A nanobody against the ribosomal protein bS20

Target, small ribosomal subunit protein bS20 from Bdellovibrionota: MANHKSSVKRAKQEKKRRMTNKTKTAASRTAVKALRAAVSKGDVAEARTLLVKAQSLLAKLAKSPAMKKQTASRKTSRLTKLVASINK
Binder, the starting nanobody (VHH): QVQLQESGGGLVQAGGSLRLSCAASGSISSINIMGWYRQAPGKQRELVAAIYSSGSTAYANSVKGRFTISRDNAANTVYLQMNSLKPEDTAVYYCNVFVYPGDDRADDYWGQGTQVTVSS

In silico complex, binder last:
């Protein structure tokens, strides 16, 4: 018979890990959405502030397997350019 | 967790001044951004001013030259000096603190709000 207790423990650990990564991903997506909304309104001060928040949240996510550091760096660079475009 | 205590709101005549304060307490590892947002009835919340850990500041265009943000890092307190107040500045003002790096907890904290009313 299969070891049900061992299987349940592994499933529980996987669910906990998924929830933690989901929370970090959701926070970064929310910050990026708010940032894009501020850019759309032309609100330079809010966009600049939200860029700092988004960069921090992407860096936090990149410390996990959910996102590579190179991917976080590219997203941050693209968002930085987006915010800079408001002044032009 | 972080608790925020705002003070300094009230009723003032146009041209007057107010100073808002927000003290952060609790489990504070590092505060990256402190700032003030406001929300007038029927409007969306908007950034008024922010001060970063570097000391750099950002202001909404509508308040530049009239409002000054500052912070006391030892007291974990942010201030908003509001001069030359206009009726258009009437809103609930919210303190905002962004903590970095946070673990699995929230990084973004908001005060309960303080009413500022500017009569003409």

Protein bS20 is a small helical component of the bacterial ribosome's small subunit. Binder residues are numbered sequentially along the chain shown, not by an antibody scheme. Everything reported here, structures and changes in binding alike, was computed; nothing was measured.

The site lay mostly on target helices, from T20 and K41 through A45, R48, T49, V52, K53, S56 and L57 to K60, with D43 in a loop. It offered small and greasy side chains, a few hydroxyls and several positive charges. In the starting model, binder I33 sat against target T49, V52 and K53, while binder L47 and A58 lay against A45. Binder F98 covered K53, S56 and L57. Binder D107 and D108 formed salt bridges with K60 and K53. Each variant below changed the best design so far, called the reference.

The first variant joined I33M in CDR1 to F98Q in CDR3. I33 had rested on target T49, V52 and K53, and F98 on K53, S56 and L57. Once I33M+F98Q was introduced, the predicted interaction between this binder and the target weakened greatly, and the reference stayed as it was. Neither new side chain could be placed reliably. The swap of an aromatic ring for a polar amide at 98 probably suited this greasy patch poorly, but the pair was tested together, so the blame cannot be divided.

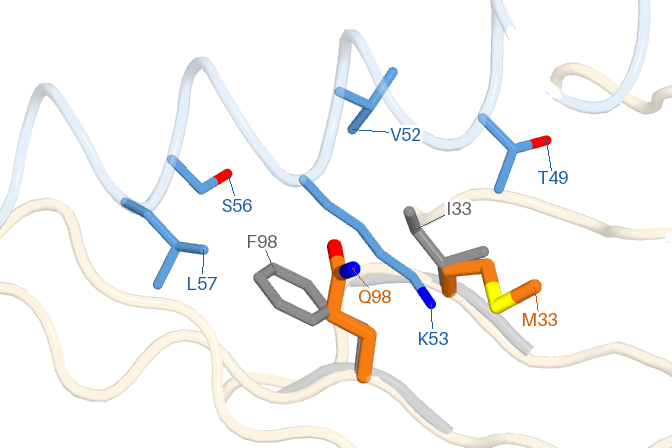
Close-up of I33M+F98Q laid onto the earlier design's pose, with the old side chains gray, the new ones orange and target residues T49, V52, K53, S56 and L57 blue. Only one of the repeated predictions is pictured each time, with dashes for its possible hydrogen bonds; a bond that most other predictions lack is treated as absent in the text.

Next came N32Q in CDR1. N32 had hydrogen-bonded to target S56. Flag on N32Q: possible affinity gain, a plain one by prediction, and the mutation was carried forward. Q32 kept the hydrogen bond to S56. Glutamine has the same amide as asparagine on a longer side chain, and the extra reach may have helped, though the listed contact was unchanged.

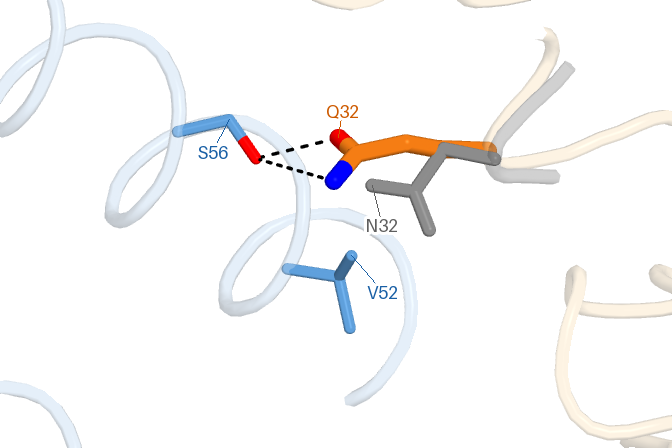
Close-up of N32Q with target residues V52 and S56.

The following variant combined A58I in CDR2 with R105S in CDR3. A58 had lain against target A45, while R105 had only grazed T23. In silico, the A58I+R105S variant's affinity declined sharply relative to the reference, which was kept. No dependable position emerged for either new residue. Isoleucine is much bulkier than alanine and may have crowded the contact with A45, but the pairing leaves the share of R105S unknown.

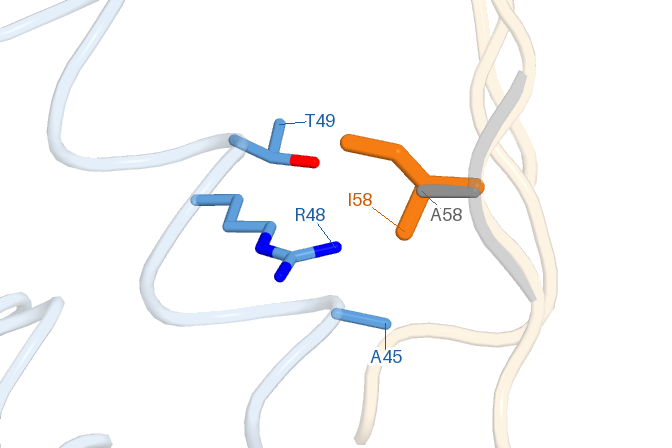
Close-up of A58I laid onto the earlier design's pose, with target residues A45, R48 and T49.

A58S then tested the same CDR2 position alone. The alanine it replaced had made a small nonpolar contact with target A45. Once A58S was introduced, the predicted interaction between binder and target weakened greatly, and the reference was retained. The model gave no reliable placement for S58. Serine is only slightly larger than alanine but is polar, which may have suited a nonpolar neighbor less well; even so, the contacts do not account for so large a drop.

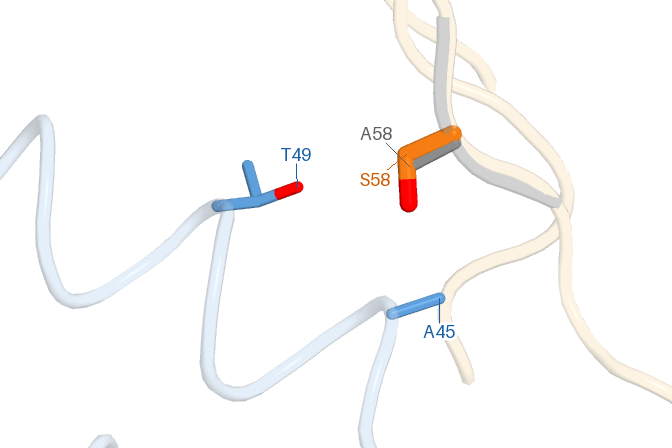
Close-up of A58S laid onto the earlier design's pose, with target residues A45 and T49.

Y100I moved to CDR3. In the reference at this stage, Y100 lay against target S56 and K60. Flag on Y100I: possible affinity loss, and a large one by prediction, so the mutation was not carried forward. I100 had no pose that could be trusted. Isoleucine lacks both the aromatic ring and the hydroxyl of tyrosine, so it probably offered less to a polar serine and a charged lysine.

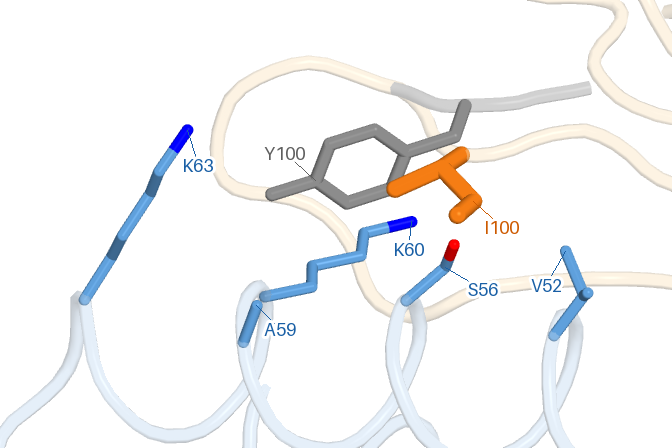
Close-up of Y100I laid onto the earlier design's pose, with target residues V52, S56, A59, K60 and K63.

Two CDR2 mutations came together in A50K+Y52E. A50 had made only a marginal contact with target T49, whereas Y52 had both hydrogen-bonded to T49 and lain against T49 and V52. In silico, the A50K+Y52E variant's affinity fell far below that of the reference, which stood. Neither K50 nor E52 could be positioned with confidence. Glutamate at 52 gave up an aromatic surface for a charge, a plausible cost beside T49 and V52, but the added lysine may have contributed too.

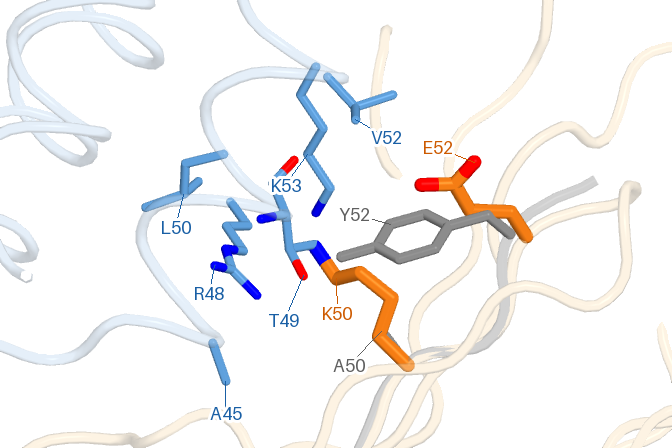
Close-up of A50K+Y52E laid onto the earlier design's pose, with target residues A45, R48, T49, L50, V52 and K53.

Y100L+D108N changed two CDR3 positions. Y100 had rested on target S56 and K60, and D108 had held a salt bridge with K53. Once Y100L+D108N was introduced, the predicted interaction between this binder and the target weakened greatly; the reference did not change. The placement of both new residues was uncertain. Asparagine is neutral and cannot form a salt bridge with K53, a likely part of the loss, though the simultaneous change at 100 prevents a clean reading.

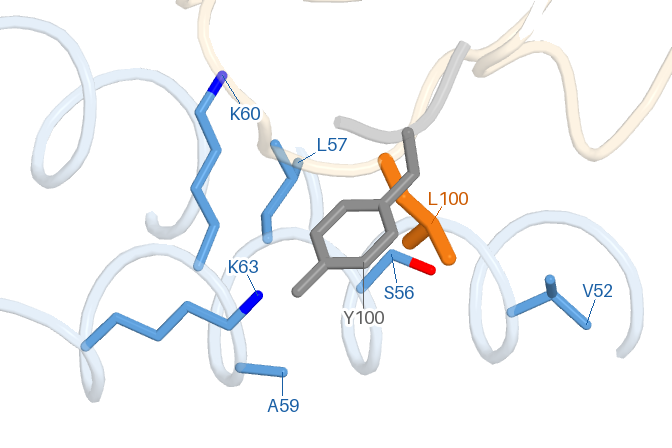
Close-up of Y100L laid onto the earlier design's pose, with target residues V52, S56, L57, A59, K60 and K63.

D107E kept the charge but lengthened the side chain. D107 had touched target L57 and formed a salt bridge with K60. Flag on D107E: possible affinity loss, plain rather than large by prediction, and the aspartate was kept. E107 still reached L57, kept the salt bridge and also lay along K60. The contacts therefore do not explain the decline.

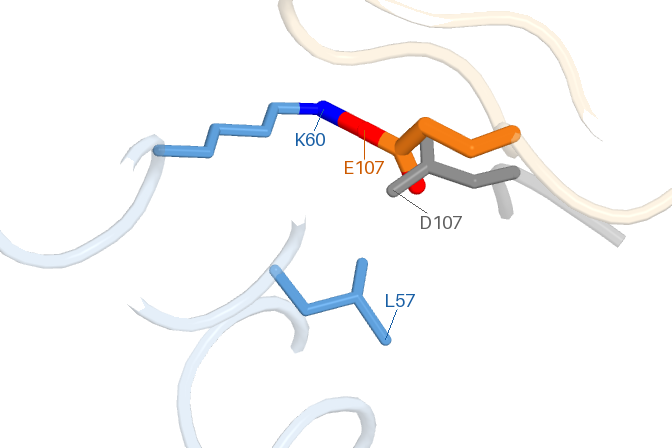
Close-up of D107E with target residues L57 and K60.

D108W replaced the neighboring acid with a large aromatic. D108 had paired with the positive charge of target K53. In silico, the D108W variant's affinity declined steeply relative to the reference, which was kept. W108 had no trustworthy pose. Tryptophan carries no negative charge to answer K53, and its bulk may have added to the problem.

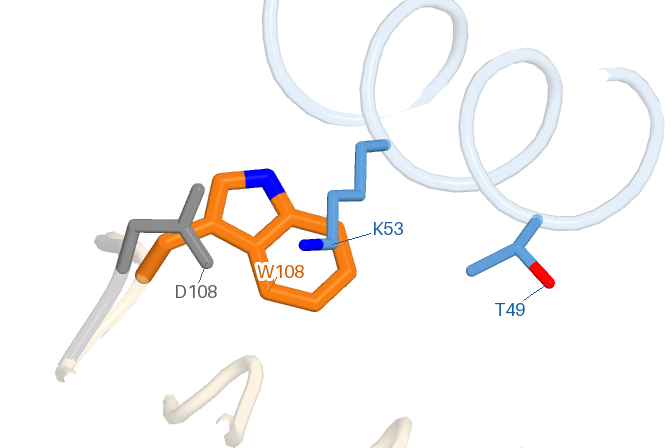
Close-up of D108W laid onto the earlier design's pose, with target residues T49 and K53.

Y59F+V99L paired a CDR2 mutation with a CDR3 one. Y59 had only brushed target A45, and V99 had made no steady contact with the target at all. Once Y59F+V99L was introduced, the predicted interaction between binder and target strengthened, a plain gain, and both mutations entered the reference. F59 still only brushed A45, and L99 still made no steady contact. The changes appeared elsewhere: binder P101 now lay against S56 and K60, where Y100 had been, and the backbone hydrogen bond from binder D103 to K60 disappeared. Binder E46 also came close to target D43, a pairing of like charges that would not be expected to help. The gain may reflect a resettled CDR3, but neither mutation can be credited separately.

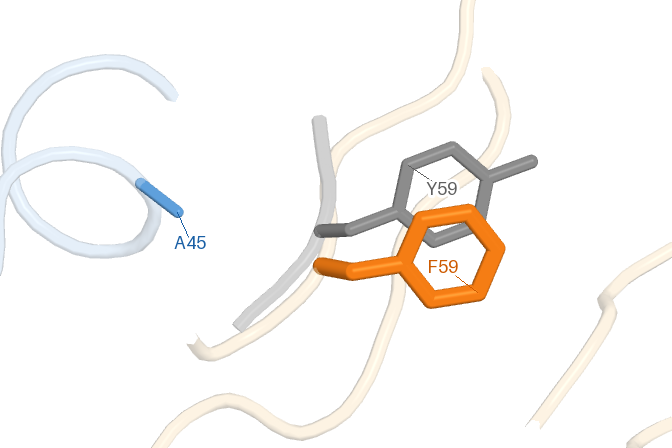
Close-up of Y59F with target residue A45.

A58S was then tried in the new reference. Here A58 made only slight contact with target A45 and T49. Flag on A58S: possible affinity loss, again large by prediction, and alanine remained. S58 could not be placed reliably. The added polarity may have been unwelcome in this setting as well, though such light contacts leave the size of the effect unexplained.

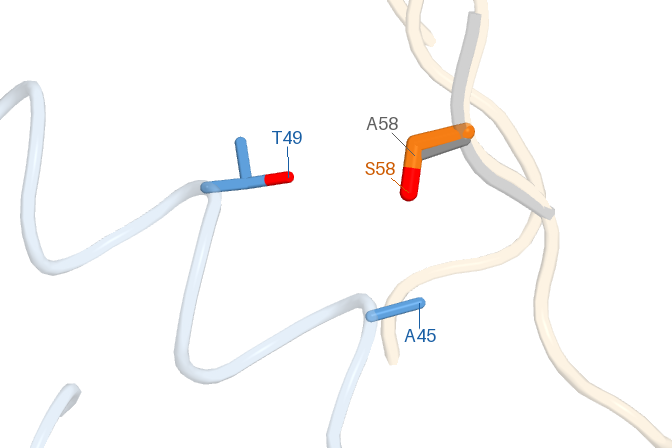
Close-up of A58S laid onto the earlier design's pose, with target residues A45 and T49.

Q32A cut back the CDR1 side chain. Q32 had rested on target V52 and hydrogen-bonded to S56. In silico, the Q32A variant's affinity declined greatly relative to the reference, so glutamine stayed. A32 had no steady contact with the target, the pose shifted, and the backbone hydrogen bond from binder G102 to K60 was lost. Alanine has no amide with which to bond S56, and it is too short to replace the contact with V52, which probably explains part of the drop.

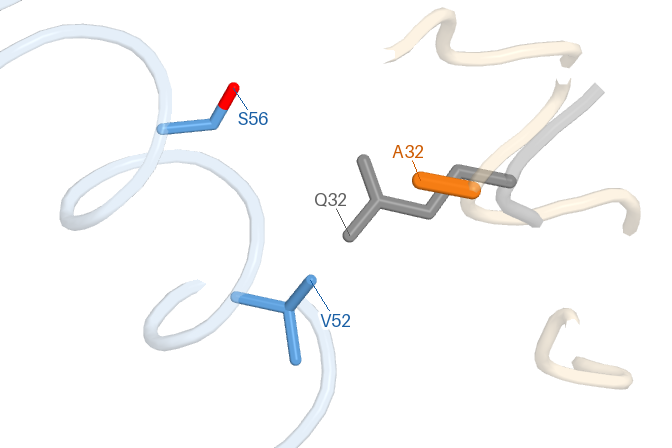
Close-up of Q32A with target residues V52 and S56.

Q32N+F59Y restored the starting residues at both positions while leaving L99 in place. Q32 had touched V52 and bonded to S56; F59 had only brushed A45. Once Q32N+F59Y was introduced, the predicted interaction between this binder and the target weakened greatly, and the reference stood. N32 made only faint contact with V52 and S56, while Y59 brushed A45 much as F59 had. The backbone hydrogen bonds to K60 from binder G102 and R105 were lost, and one from D103 appeared. The shorter amide at 32 probably mattered, but the two mutations were not separated.

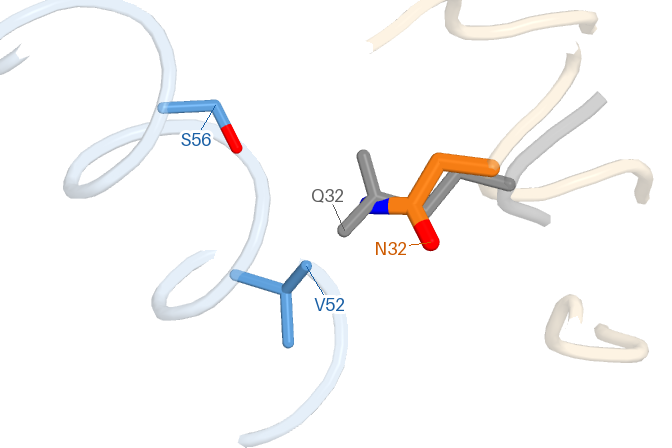
Close-up of Q32N with target residues V52 and S56.

D107E was also tested in the newer reference, where D107 held its salt bridge with target K60. Flag on D107E: possible no-op for affinity, since the prediction was about level, and the reference kept its aspartate. E107 retained the salt bridge and also lay against K60. Both acids carry the negative charge that suits this lysine, which may be why little changed here.

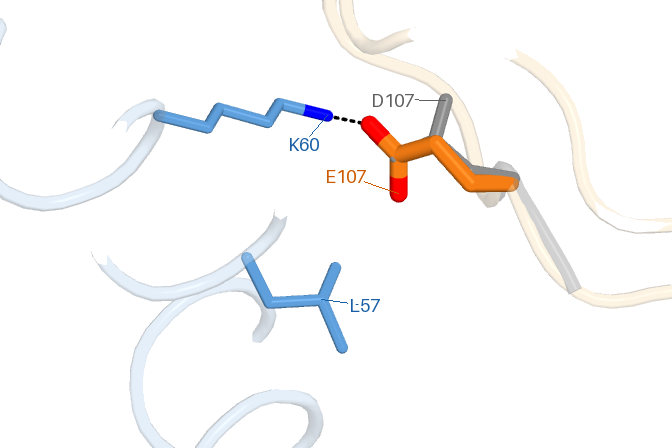
Close-up of D107E with target residues L57 and K60.

F98G removed a whole side chain from CDR3. F98 had covered target K53, S56 and L57. In silico, the F98G variant's affinity dropped far below that of the reference, and phenylalanine was retained. G98 could not be positioned with confidence. Glycine has no side chain to fill the space left by the ring, so the loss of this broad contact is a likely cause.

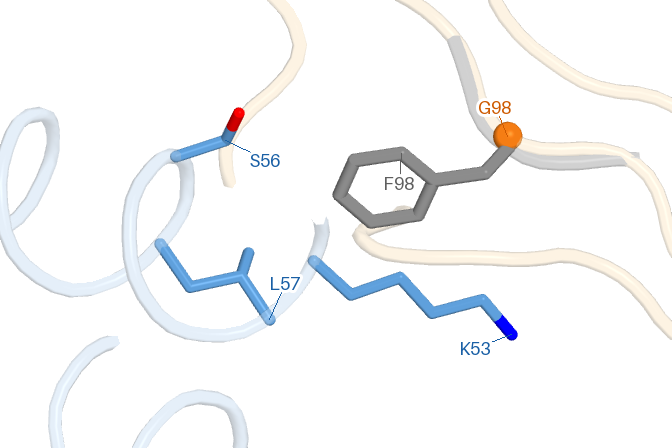
Close-up of F98G laid onto the earlier design's pose, with target residues K53, S56 and L57.

Y52R put a positive charge in CDR2. Y52 had hydrogen-bonded to target T49 and rested against it. Once Y52R was introduced, the predicted interaction between binder and target weakened greatly, leaving the reference in place. R52 had no dependable pose. Arginine lacks tyrosine's aromatic ring and brings a charge to a surface already rich in positive ones, so it was probably a poor substitute.

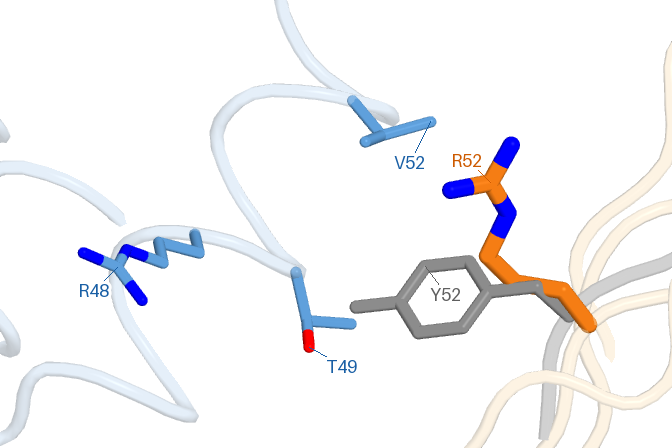
Close-up of Y52R laid onto the earlier design's pose, with target residues R48, T49 and V52.

A50L enlarged a small CDR2 residue. A50 had made only marginal contact with target T49. Flag on A50L: possible affinity loss, large by prediction, and the alanine stayed. The model could not settle L50 at the interface. Leucine's extra bulk may have been hard to accommodate near T49, although the slight original contact does not itself explain so large a change.

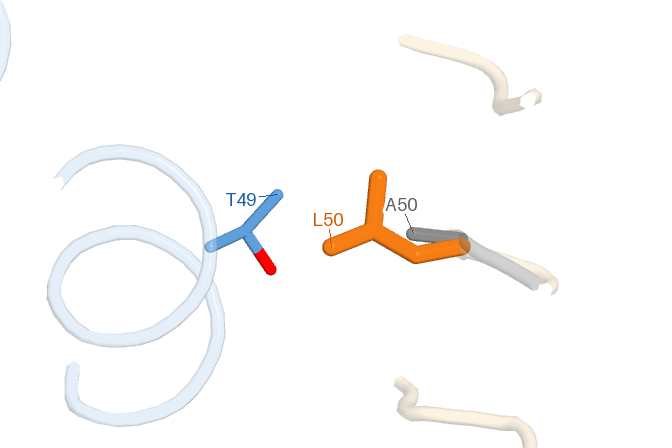
Close-up of A50L laid onto the earlier design's pose, with target residue T49.

Y52I+G102P joined CDR2 to CDR3. Y52 had bonded to and rested on target T49, and G102 had made a backbone hydrogen bond to K60. In silico, the Y52I+G102P variant's affinity declined greatly relative to the reference, which was unchanged. Neither replacement had a reliable position. Isoleucine has no hydroxyl with which to bond T49, and proline is far more rigid than glycine; either could have contributed, and the variant does not say which did.

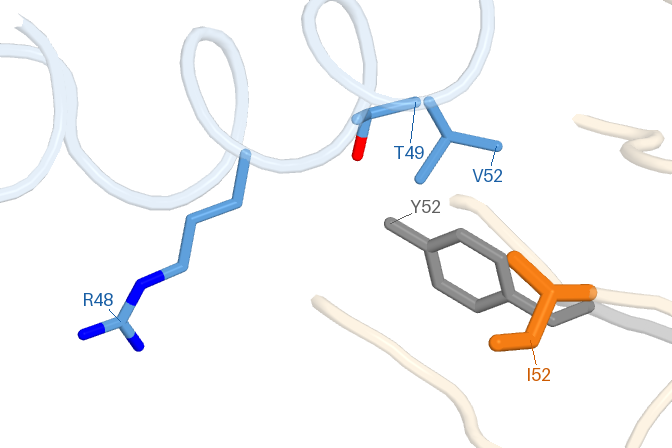
Close-up of Y52I laid onto the earlier design's pose, with target residues R48, T49 and V52.

F59N+N96F exchanged an aromatic for an amide in CDR2 and the reverse in CDR3. F59 had brushed target A45, and N96 had hydrogen-bonded to K53. Once F59N+N96F was introduced, the predicted interaction between this binder and the target weakened greatly, and the reference was kept. Neither new side chain could be placed with confidence. Phenylalanine cannot supply a side-chain hydrogen bond to K53, a plausible cost, but the effect of F59N remains mixed in.

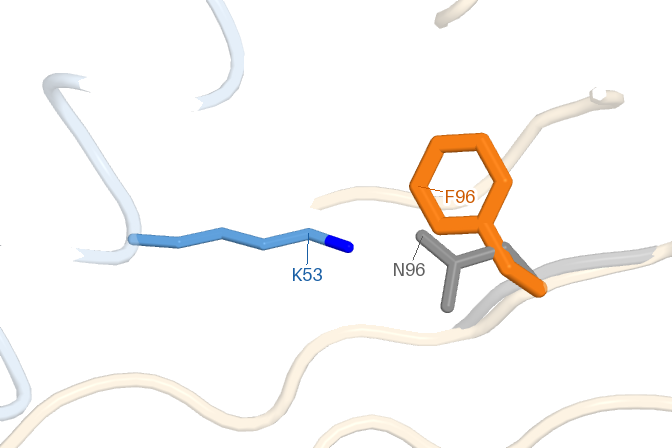
Close-up of N96F laid onto the earlier design's pose, with target residue K53.

The overall best was therefore the reference carrying N32Q, Y59F and V99L. Its predicted binding was far better than that of the starting design, and its modelled interface was held with moderate confidence.

Final design: QVQLQESGGGLVQAGGSLRLSCAASGSISSIQIMGWYRQAPGKQRELVAAIYSSGSTAFANSVKGRFTISRDNAANTVYLQMNSLKPEDTAVYYCNVFLYPGDDRADDYWGQGTQVTVSS

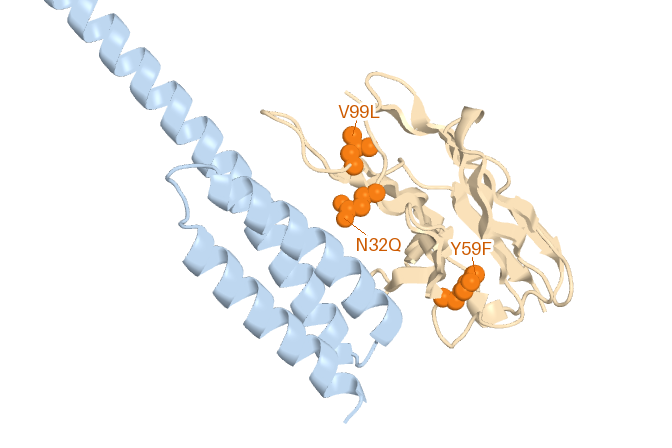
The whole final complex, with the target pale blue, the binder pale orange and the side chains that differ from the start shown as orange spheres.

What does this target want from a binder? The predictions favor a long amide at binder 32, where glutamine reached target S56 and V52; alanine fared much worse, and asparagine trailed in both comparisons, one of them shared with a change at 59. They favor phenylalanine at 98 over K53, S56 and L57, since glycine alone was costly and glutamine failed alongside I33M. Tyrosine is favored at 52 beside T49: arginine alone did badly, as did glutamate and isoleucine in paired variants.

The lysines call for negative charge. Aspartate at 108 suits K53, and losing that charge to tryptophan was costly; asparagine also failed, but with Y100L. At 107, facing K60, an acid is the safe choice, with aspartate equal to or better than glutamate depending on the background. Asparagine at 96 and glycine at 102 are worth keeping for their bonds to K53 and K60, though their replacements were tested only in pairs.

The predictions also favor alanine at 50 and 58. Leucine at 50 and serine at 58 each fared much worse alone, so added bulk or polarity there is best avoided, even though the contacts explain little of the effect. Tyrosine at 100 was clearly preferred to isoleucine in the earlier reference, but it lost its listed contacts once F59 and L99 came in, so its present role is less certain. F59 and L99 should be kept as a pair until each has been tested alone.